# Editing a nanobody against a Rieske domain-containing protein

The target, a Rieske domain-containing protein from Alphaproteobacteria: MSDAWKSYRGAPAEGAILCDAHDIGEGSLKSIKFGPADFPILIVRSAGTLAAYVNACPHQYLPLDHRGDNVLSADGTVLRCTNHSAGFRVQDGIGVEGLGLNCALDAIPIVVDDDGQIRVHGASAH

The starting binder, a nanobody (VHH): QVQLQESGGGLVQAGGSLRLSCAASGSLFSEDIVGWYRQAPGKQREFVAISWGSFGNEAGSVKGRFTISRDNAKNTVYLQMNSLEPEDTAVYYCNVHKDDDEYWGQGTQVTVSA

Folding the sequences together gives this model.
Amino acid sequence: MSDAWKSYRGAPAEGAILCDAHDIGEGSLKSIKFGPADFPILIVRSAGTLAAYVNACPHQYLPLDHRGDNVLSADGTVLRCTNHSAGFRVQDGIGVEGLGLNCALDAIPIVVDDDGQIRVHGASAH
Amino acid sequence: QVQLQESGGGLVQAGGSLRLSCAASGSLFSEDIVGWYRQAPGKQREFVAISWGSFGNEAGSVKGRFTISRDNAKNTVYLQMNSLEPEDTAVYYCNVHKDDDEYWGQGTQVTVSA
């Protein structure tokens, strides 16, 4: 997995707790502004995937949900930018529609810990 | 309504530095999204830098050379431009997103001579 998410100013530390995994149901997403930096994170559970991305659409790096909440496609397979005609595959953030082609979201590696918390991956709590 | 006015542009030799300023007519809060864009003759406007809170990023072509910053007490956004190259020649625009509203400045010309 790429380390590009670490290159952003304000990126969360490895091991940081992002949210309770229970708060994200199948076919839904959660937009988080993490920590004092208000670091923009998008967490999605859909189609057998639980994934987190830097919530910054390539090209202008605005949050995908900046202009509205209609980010997840009806079939749960694509994350769409509300600012641009760009869509990214839920499973890996690879651009698959419009201006997202030849681009990708920056994935944040995550695990669910023994307490059911979504945590930035890198250091095992155990 | 917020009005934005850029300043600090001009003619500079390659390798030189400039600092652009963008004065906002209203208050800037940490959650407001601030950015810089540029447009060279015959090209589309392109992203240069963005910031809110402590989050920020710069375009790959300027990363390490350009830095966005701001002083919310002065309602001013800055772009520090170092190691300027002729390819940086463009009109530079300040941009602010406040809630659902987007504001643009008039632009300031930066010309980098060989």

The site is mostly loops. The binder's CDR2 meets the target's Tyr8, Arg9 and the stretch from Ala37 to Pro40. Residues from all three CDRs and the framework cover the target's Gln60 to Pro63, and CDR3 reaches its Arg67. Numbering is sequential along each chain and follows no antibody scheme.

All structures and binding outcomes here are computed predictions, not laboratory measurements. Each variant carries one edit and is compared with the current lead, initially the starting binder.

## Isoleucine 50 to valine

The binder's Ile50, in CDR2, packs against the target's Tyr61 and Leu62. What happens when it is one carbon smaller?

Result: Predicted binding is about the same, and the lead stands. Val50 keeps the Tyr61 contact and loses Leu62, which suggests that this second contact is dispensable here.

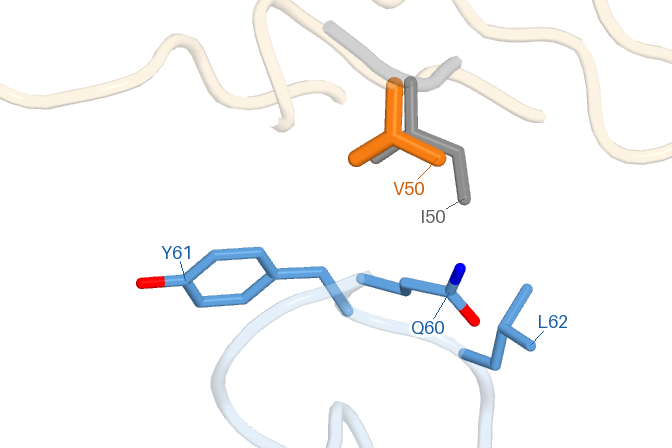
Isoleucine 50 to valine beside the target's Gln60, Tyr61 and Leu62, with the old side chain gray, the new one orange and target residues blue. Here and below, any dashes link polar atoms that lie close in one sampled model; the description keeps to bonds found in a majority of the models.

## Phenylalanine 55 to histidine

Phe55 in CDR2 lies against the target's Tyr8, Phe39 and Pro40. How does a smaller, more polar ring fare?

Result: The variant is predicted to bind worse and is dropped. It has no reliable pose, but this nonpolar cluster probably suits a hydrocarbon ring better than one with nitrogens to desolvate.

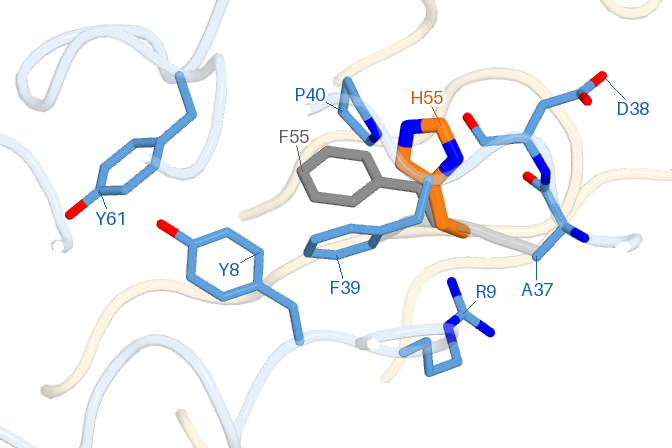
Phenylalanine 55 to histidine near the target's Tyr8, Phe39 and Pro40.

## Isoleucine 33 to leucine

In CDR1, Ile33 rests on the target's Leu62. What does moving the side chain's branch point do?

Result: The edit is predicted to weaken binding and is not kept. No convincing pose emerges. Since the two residues are similarly sized and hydrophobic, shape is the likely cause.

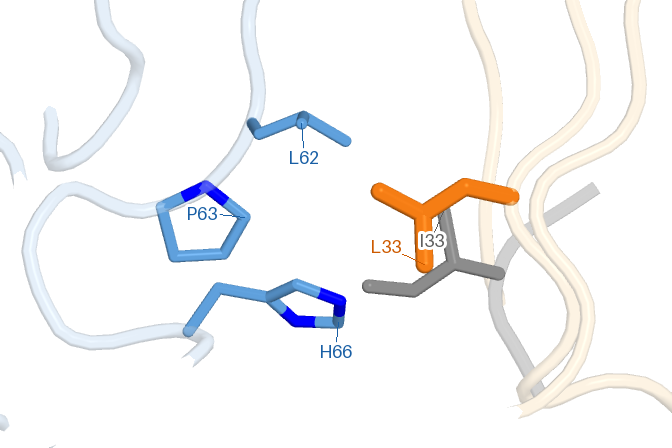
Isoleucine 33 to leucine near the target's Leu62, Pro63 and His66.

## Glycine 56 to aspartate

Gly56 in CDR2 forms a backbone-to-backbone hydrogen bond with the target's Arg9. What follows from adding an acidic side chain?

Result: The modelled interface is about as good as before, so the lead stays. Asp56 makes no consistent target contact, and the nearby arginine does not become a salt-bridge partner.

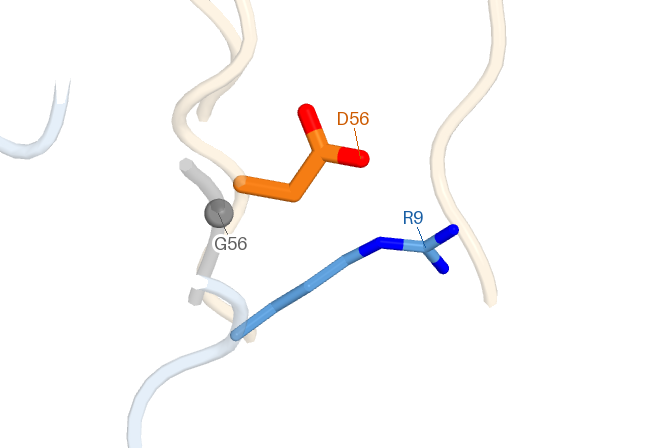
Glycine 56 to aspartate beside the target's Arg9.

## Asparagine 57 to phenylalanine

The binder's Asn57, in CDR2, sits against the target's Tyr8. How does an aromatic ring compare with the amide?

Result: The modelled interface improves, and this variant becomes the current lead. Phe57 touches both Tyr8 and Tyr61 of the target, probably burying more nonpolar surface by spanning two parts of the site.

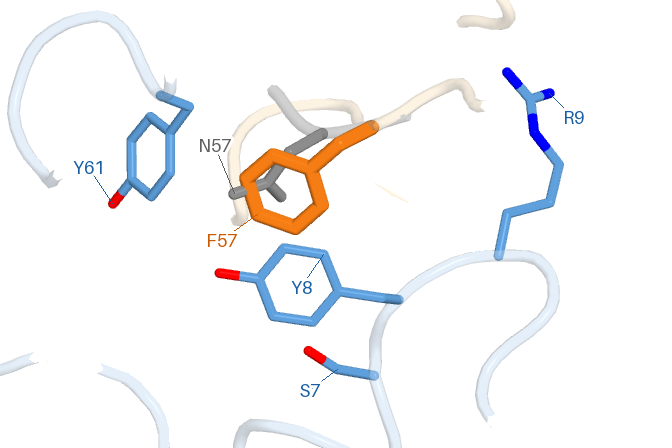
Asparagine 57 to phenylalanine near the target's Tyr8, Arg9 and Tyr61.

## Isoleucine 50 to proline

The binder's Ile50 still contacts the target's Tyr61 and Leu62. What is the effect of proline here?

Result: The variant is predicted to bind far worse and is discarded. Its placement is uncertain. Proline lacks a backbone NH and restricts the chain, so it may distort the strand leading into the CDR2 loop.

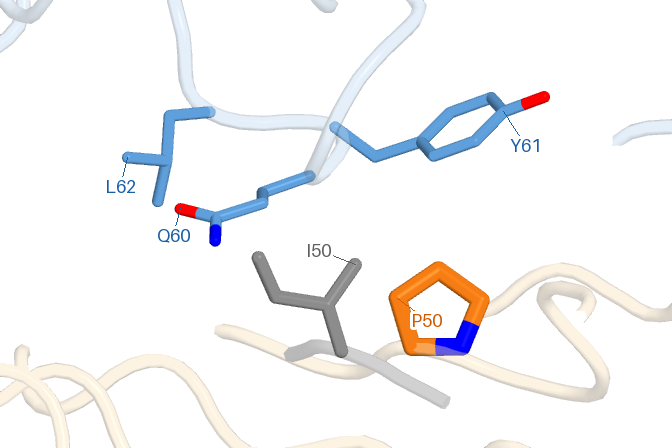
Isoleucine 50 to proline near the target's Gln60, Tyr61 and Leu62.

## Phenylalanine 57 to tryptophan

The lead's Phe57 spans the target's Tyr8 and Tyr61. What does a larger ring system do?

Result: The modelled interface deteriorates, and Phe57 stays. Trp57 keeps Tyr8 but trades Tyr61 for the target's Phe39 and Pro40. Elsewhere, the binder's Phe55, Asp100 and Glu102 gain contacts with Asp38, Arg67 and Gln60 respectively, while its Ile33, Ile50 and Ser54 lose Pro63, Tyr61 and Ala37. The extra bulk seems to shift the binder into a poorer fit.

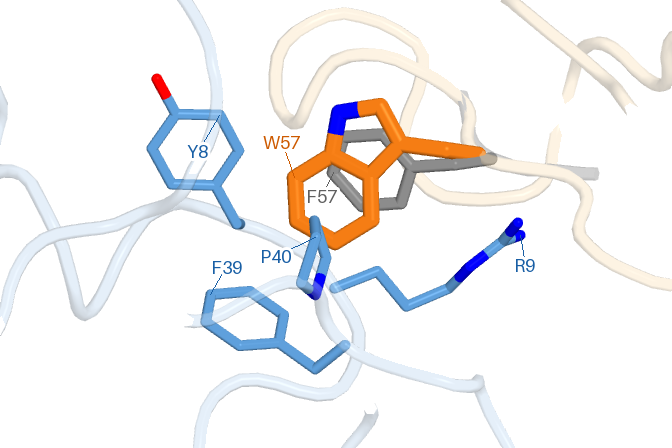
Phenylalanine 57 to tryptophan, with the old binder laid onto the new pose, near the target's Tyr8, Phe39 and Pro40.

## Aspartate 100 to glycine

In the current lead, Asp100 of CDR3 hydrogen-bonds through its backbone to the target's Arg67. What happens without its side chain?

Result: Predicted binding hardly changes, and the lead is retained. Gly100 only grazes Arg67, while the binder's His97 gains a hydrogen bond to the target's His66. The two changes may offset each other.

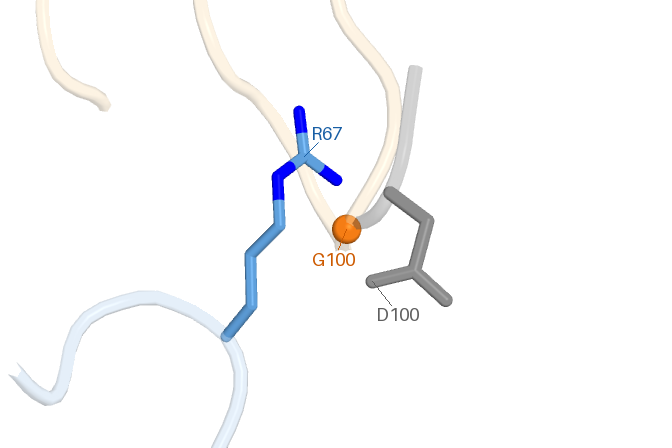
Aspartate 100 to glycine beside the target's Arg67.

## Isoleucine 50 to leucine

How does leucine compare with the binder's Ile50, which touches the target's Tyr61 and Leu62?

Result: This edit is predicted to weaken binding, so Ile50 remains. Leu50 contacts only Tyr61. So did valine, at no apparent cost, so the contacts do not explain the difference. The position may prefer branching at the beta carbon, which isoleucine and valine share.

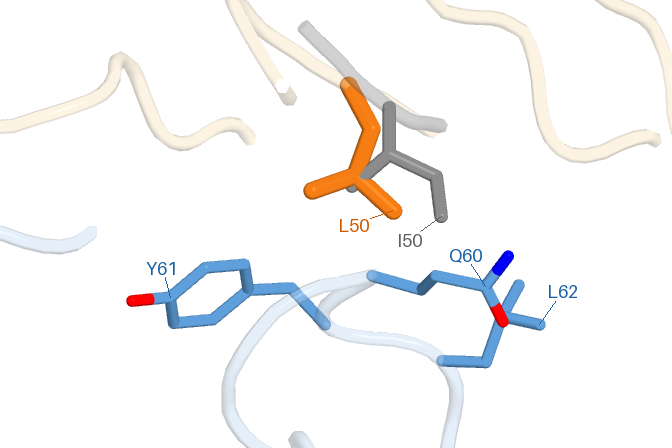
Isoleucine 50 to leucine near the target's Gln60, Tyr61 and Leu62.

## Glycine 56 to asparagine

In the current lead, Gly56 only brushes the target's Arg9. What does a neutral amide do here?

Result: The variant is predicted to bind about equally well and is not adopted. Asn56 is just as marginal a contact, although the binder's Trp52 gains a hydrogen bond to the target's Tyr61 backbone. Like aspartate, asparagine seems to be tolerated without contributing much.

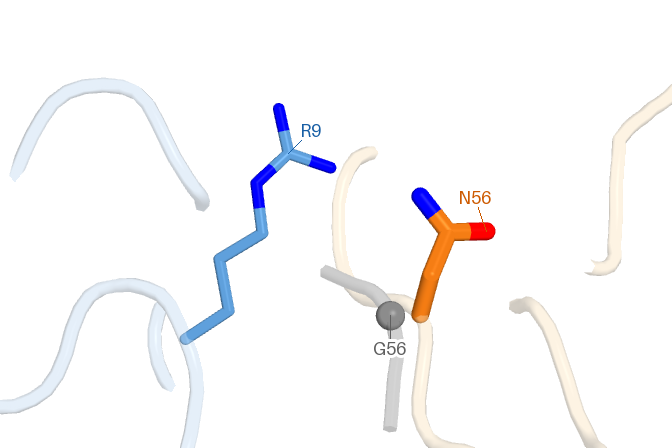
Glycine 56 to asparagine beside the target's Arg9.

## Isoleucine 50 to tyrosine

The binder's Ile50 offers an aliphatic surface to the target's Tyr61 and Leu62. How does a phenol ring fare instead?

Result: The modelled interface deteriorates sharply, and the lead is unchanged. No dependable pose is found. Tyrosine is plausibly too bulky for a space that suits isoleucine and valine.

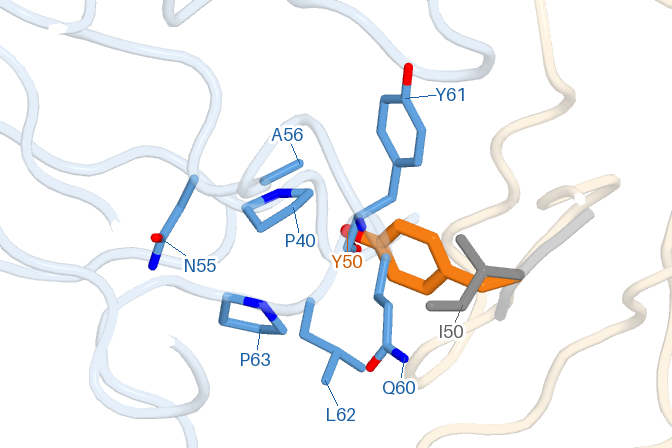
Isoleucine 50 to tyrosine near the target's Pro40, Gln60, Tyr61, Leu62 and Pro63.

## Isoleucine 50 to lysine

What happens when a long, positively charged side chain replaces the binder's Ile50 against the target's Tyr61 and Leu62?

Result: Lysine is predicted to weaken binding greatly and is set aside. The complex has no well-defined pose, but burying a charge against these uncharged residues would probably be costly.

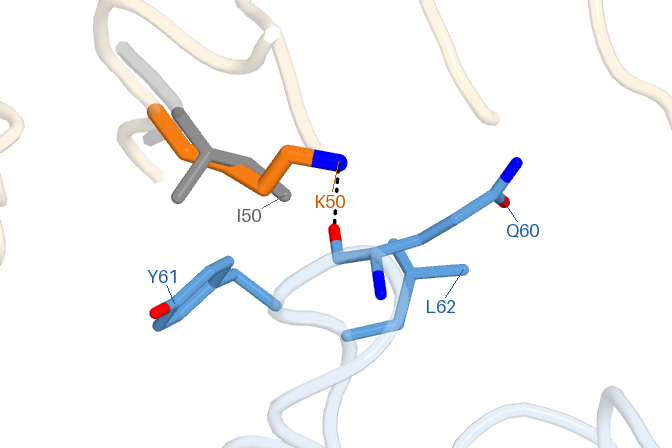
Isoleucine 50 to lysine near the target's Gln60, Tyr61 and Leu62.

## Aspartate 99 to asparagine

Asp99 in CDR3 makes only glancing contact with the target's His66. What does removing its charge do?

Result: Predicted binding stays level, and the lead holds. Asn99 forms a backbone hydrogen bond to His66, but neither that bond nor the lost charge appears to matter much at this edge of the site.

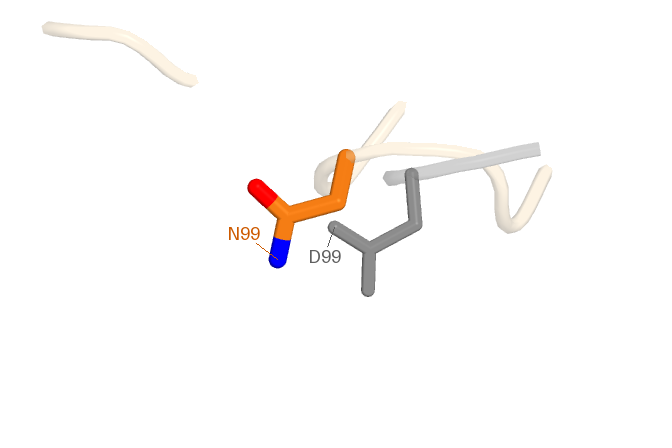
Aspartate 99 to asparagine, with no target residue close enough to be drawn.

## Glutamate 58 to histidine

Glu58 in CDR2 forms a salt bridge with the target's Arg9. How does histidine compare?

Result: The edit is predicted to strengthen binding and joins Phe57 in the current lead. His58 scarcely reaches Arg9, and the binder's Lys63 loses a hydrogen bond to the target's Ser7 backbone. However, the binder's Ser51 and the backbone of its Ser54 now hydrogen-bond to Arg9. Giving up the salt bridge may free the arginine to settle against the loop.

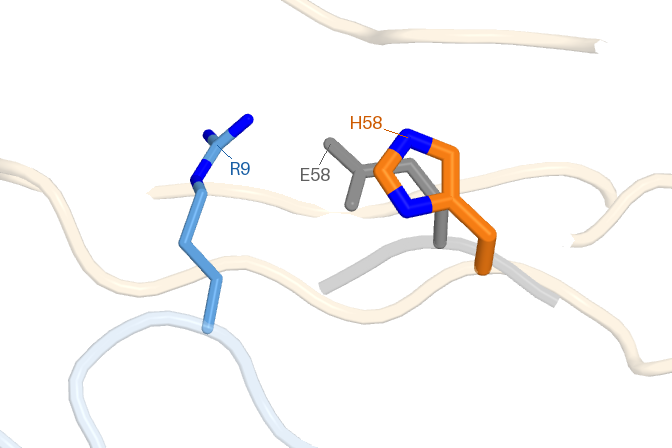
Glutamate 58 to histidine beside the target's Arg9.

## Glycine 53 to lysine

Gly53 in CDR2 is only just in contact with the target's Ala37. What does a long, basic side chain do here?

Result: This variant is predicted to bind far better and becomes the current lead. Lys53 packs along the target's Ala37 and Asp38 and forms a salt bridge with Asp38. Unlike lysine at position 50, it finds an opposite charge, which together with the added packing probably explains the gain.

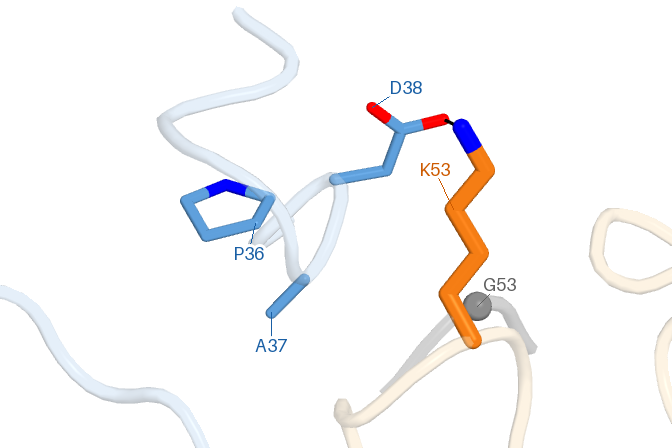
Glycine 53 to lysine near the target's Pro36, Ala37 and Asp38.

## Glycine 56 to proline

In the current lead, Gly56 again shares a backbone-to-backbone hydrogen bond with the target's Arg9. What is the effect of proline?

Result: The modelled interface deteriorates severely, so Gly56 stays. No trustworthy pose results. Aspartate lost the same bond in an earlier lead without a predicted penalty, so the likelier problem is that proline's rigid ring prevents the loop's required shape.

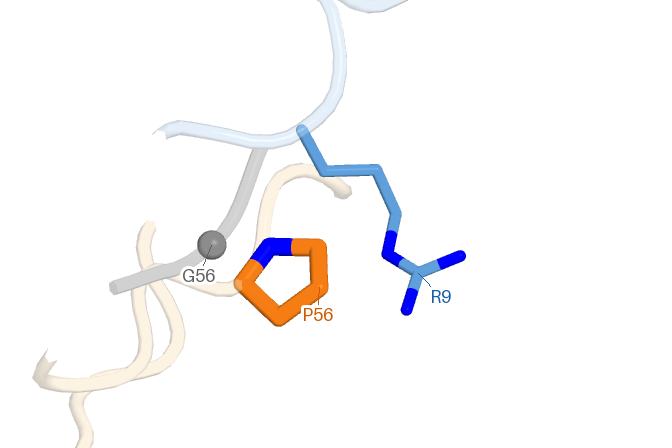
Glycine 56 to proline beside the target's Arg9.

## The resulting design

The best design overall: QVQLQESGGGLVQAGGSLRLSCAASGSLFSEDIVGWYRQAPGKQREFVAISWKSFGFHAGSVKGRFTISRDNAKNTVYLQMNSLEPEDTAVYYCNVHKDDDEYWGQGTQVTVSA

It carries three CDR2 edits: asparagine 57 to phenylalanine, glutamate 58 to histidine and glycine 53 to lysine. It is predicted to bind far better than the starting nanobody, and its interface is modelled with confidence.

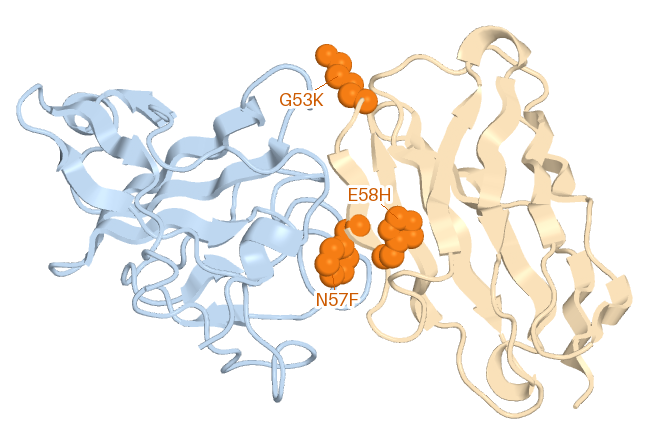
The whole final complex, with the target pale blue, the binder pale orange and side chains that differ from the start as orange spheres.

## What this target wants from a binder

The predictions favor an interface carried mainly by CDR2. The binder's Phe55 covers the target's Tyr8, Phe39 and Pro40, and its Phe57 spans Tyr8 and Tyr61. Lys53 supplies reach and a positive charge for the target's Asp38. At binder position 58, histidine is favored over glutamate, with the target's Arg9 held by hydrogen bonds from Ser51 and the backbones of Ser54, Gly56 and Ile68.

Around the target's Tyr61 and Leu62, the predictions favor beta-branched hydrophobic side chains: isoleucine at binder position 33, and isoleucine or valine at 50. The binder's Tyr37, Phe47, Trp52, His97 and Glu102 also contact the target, but no variant tests them. Binder positions 99 and 100 tolerate the edits tried, and 56 accepts aspartate or asparagine.

In the binder, the predictions argue against histidine at 55, tryptophan at 57 and leucine at 33 or 50. They argue most strongly against tyrosine or lysine at 50 and proline at 50 or 56.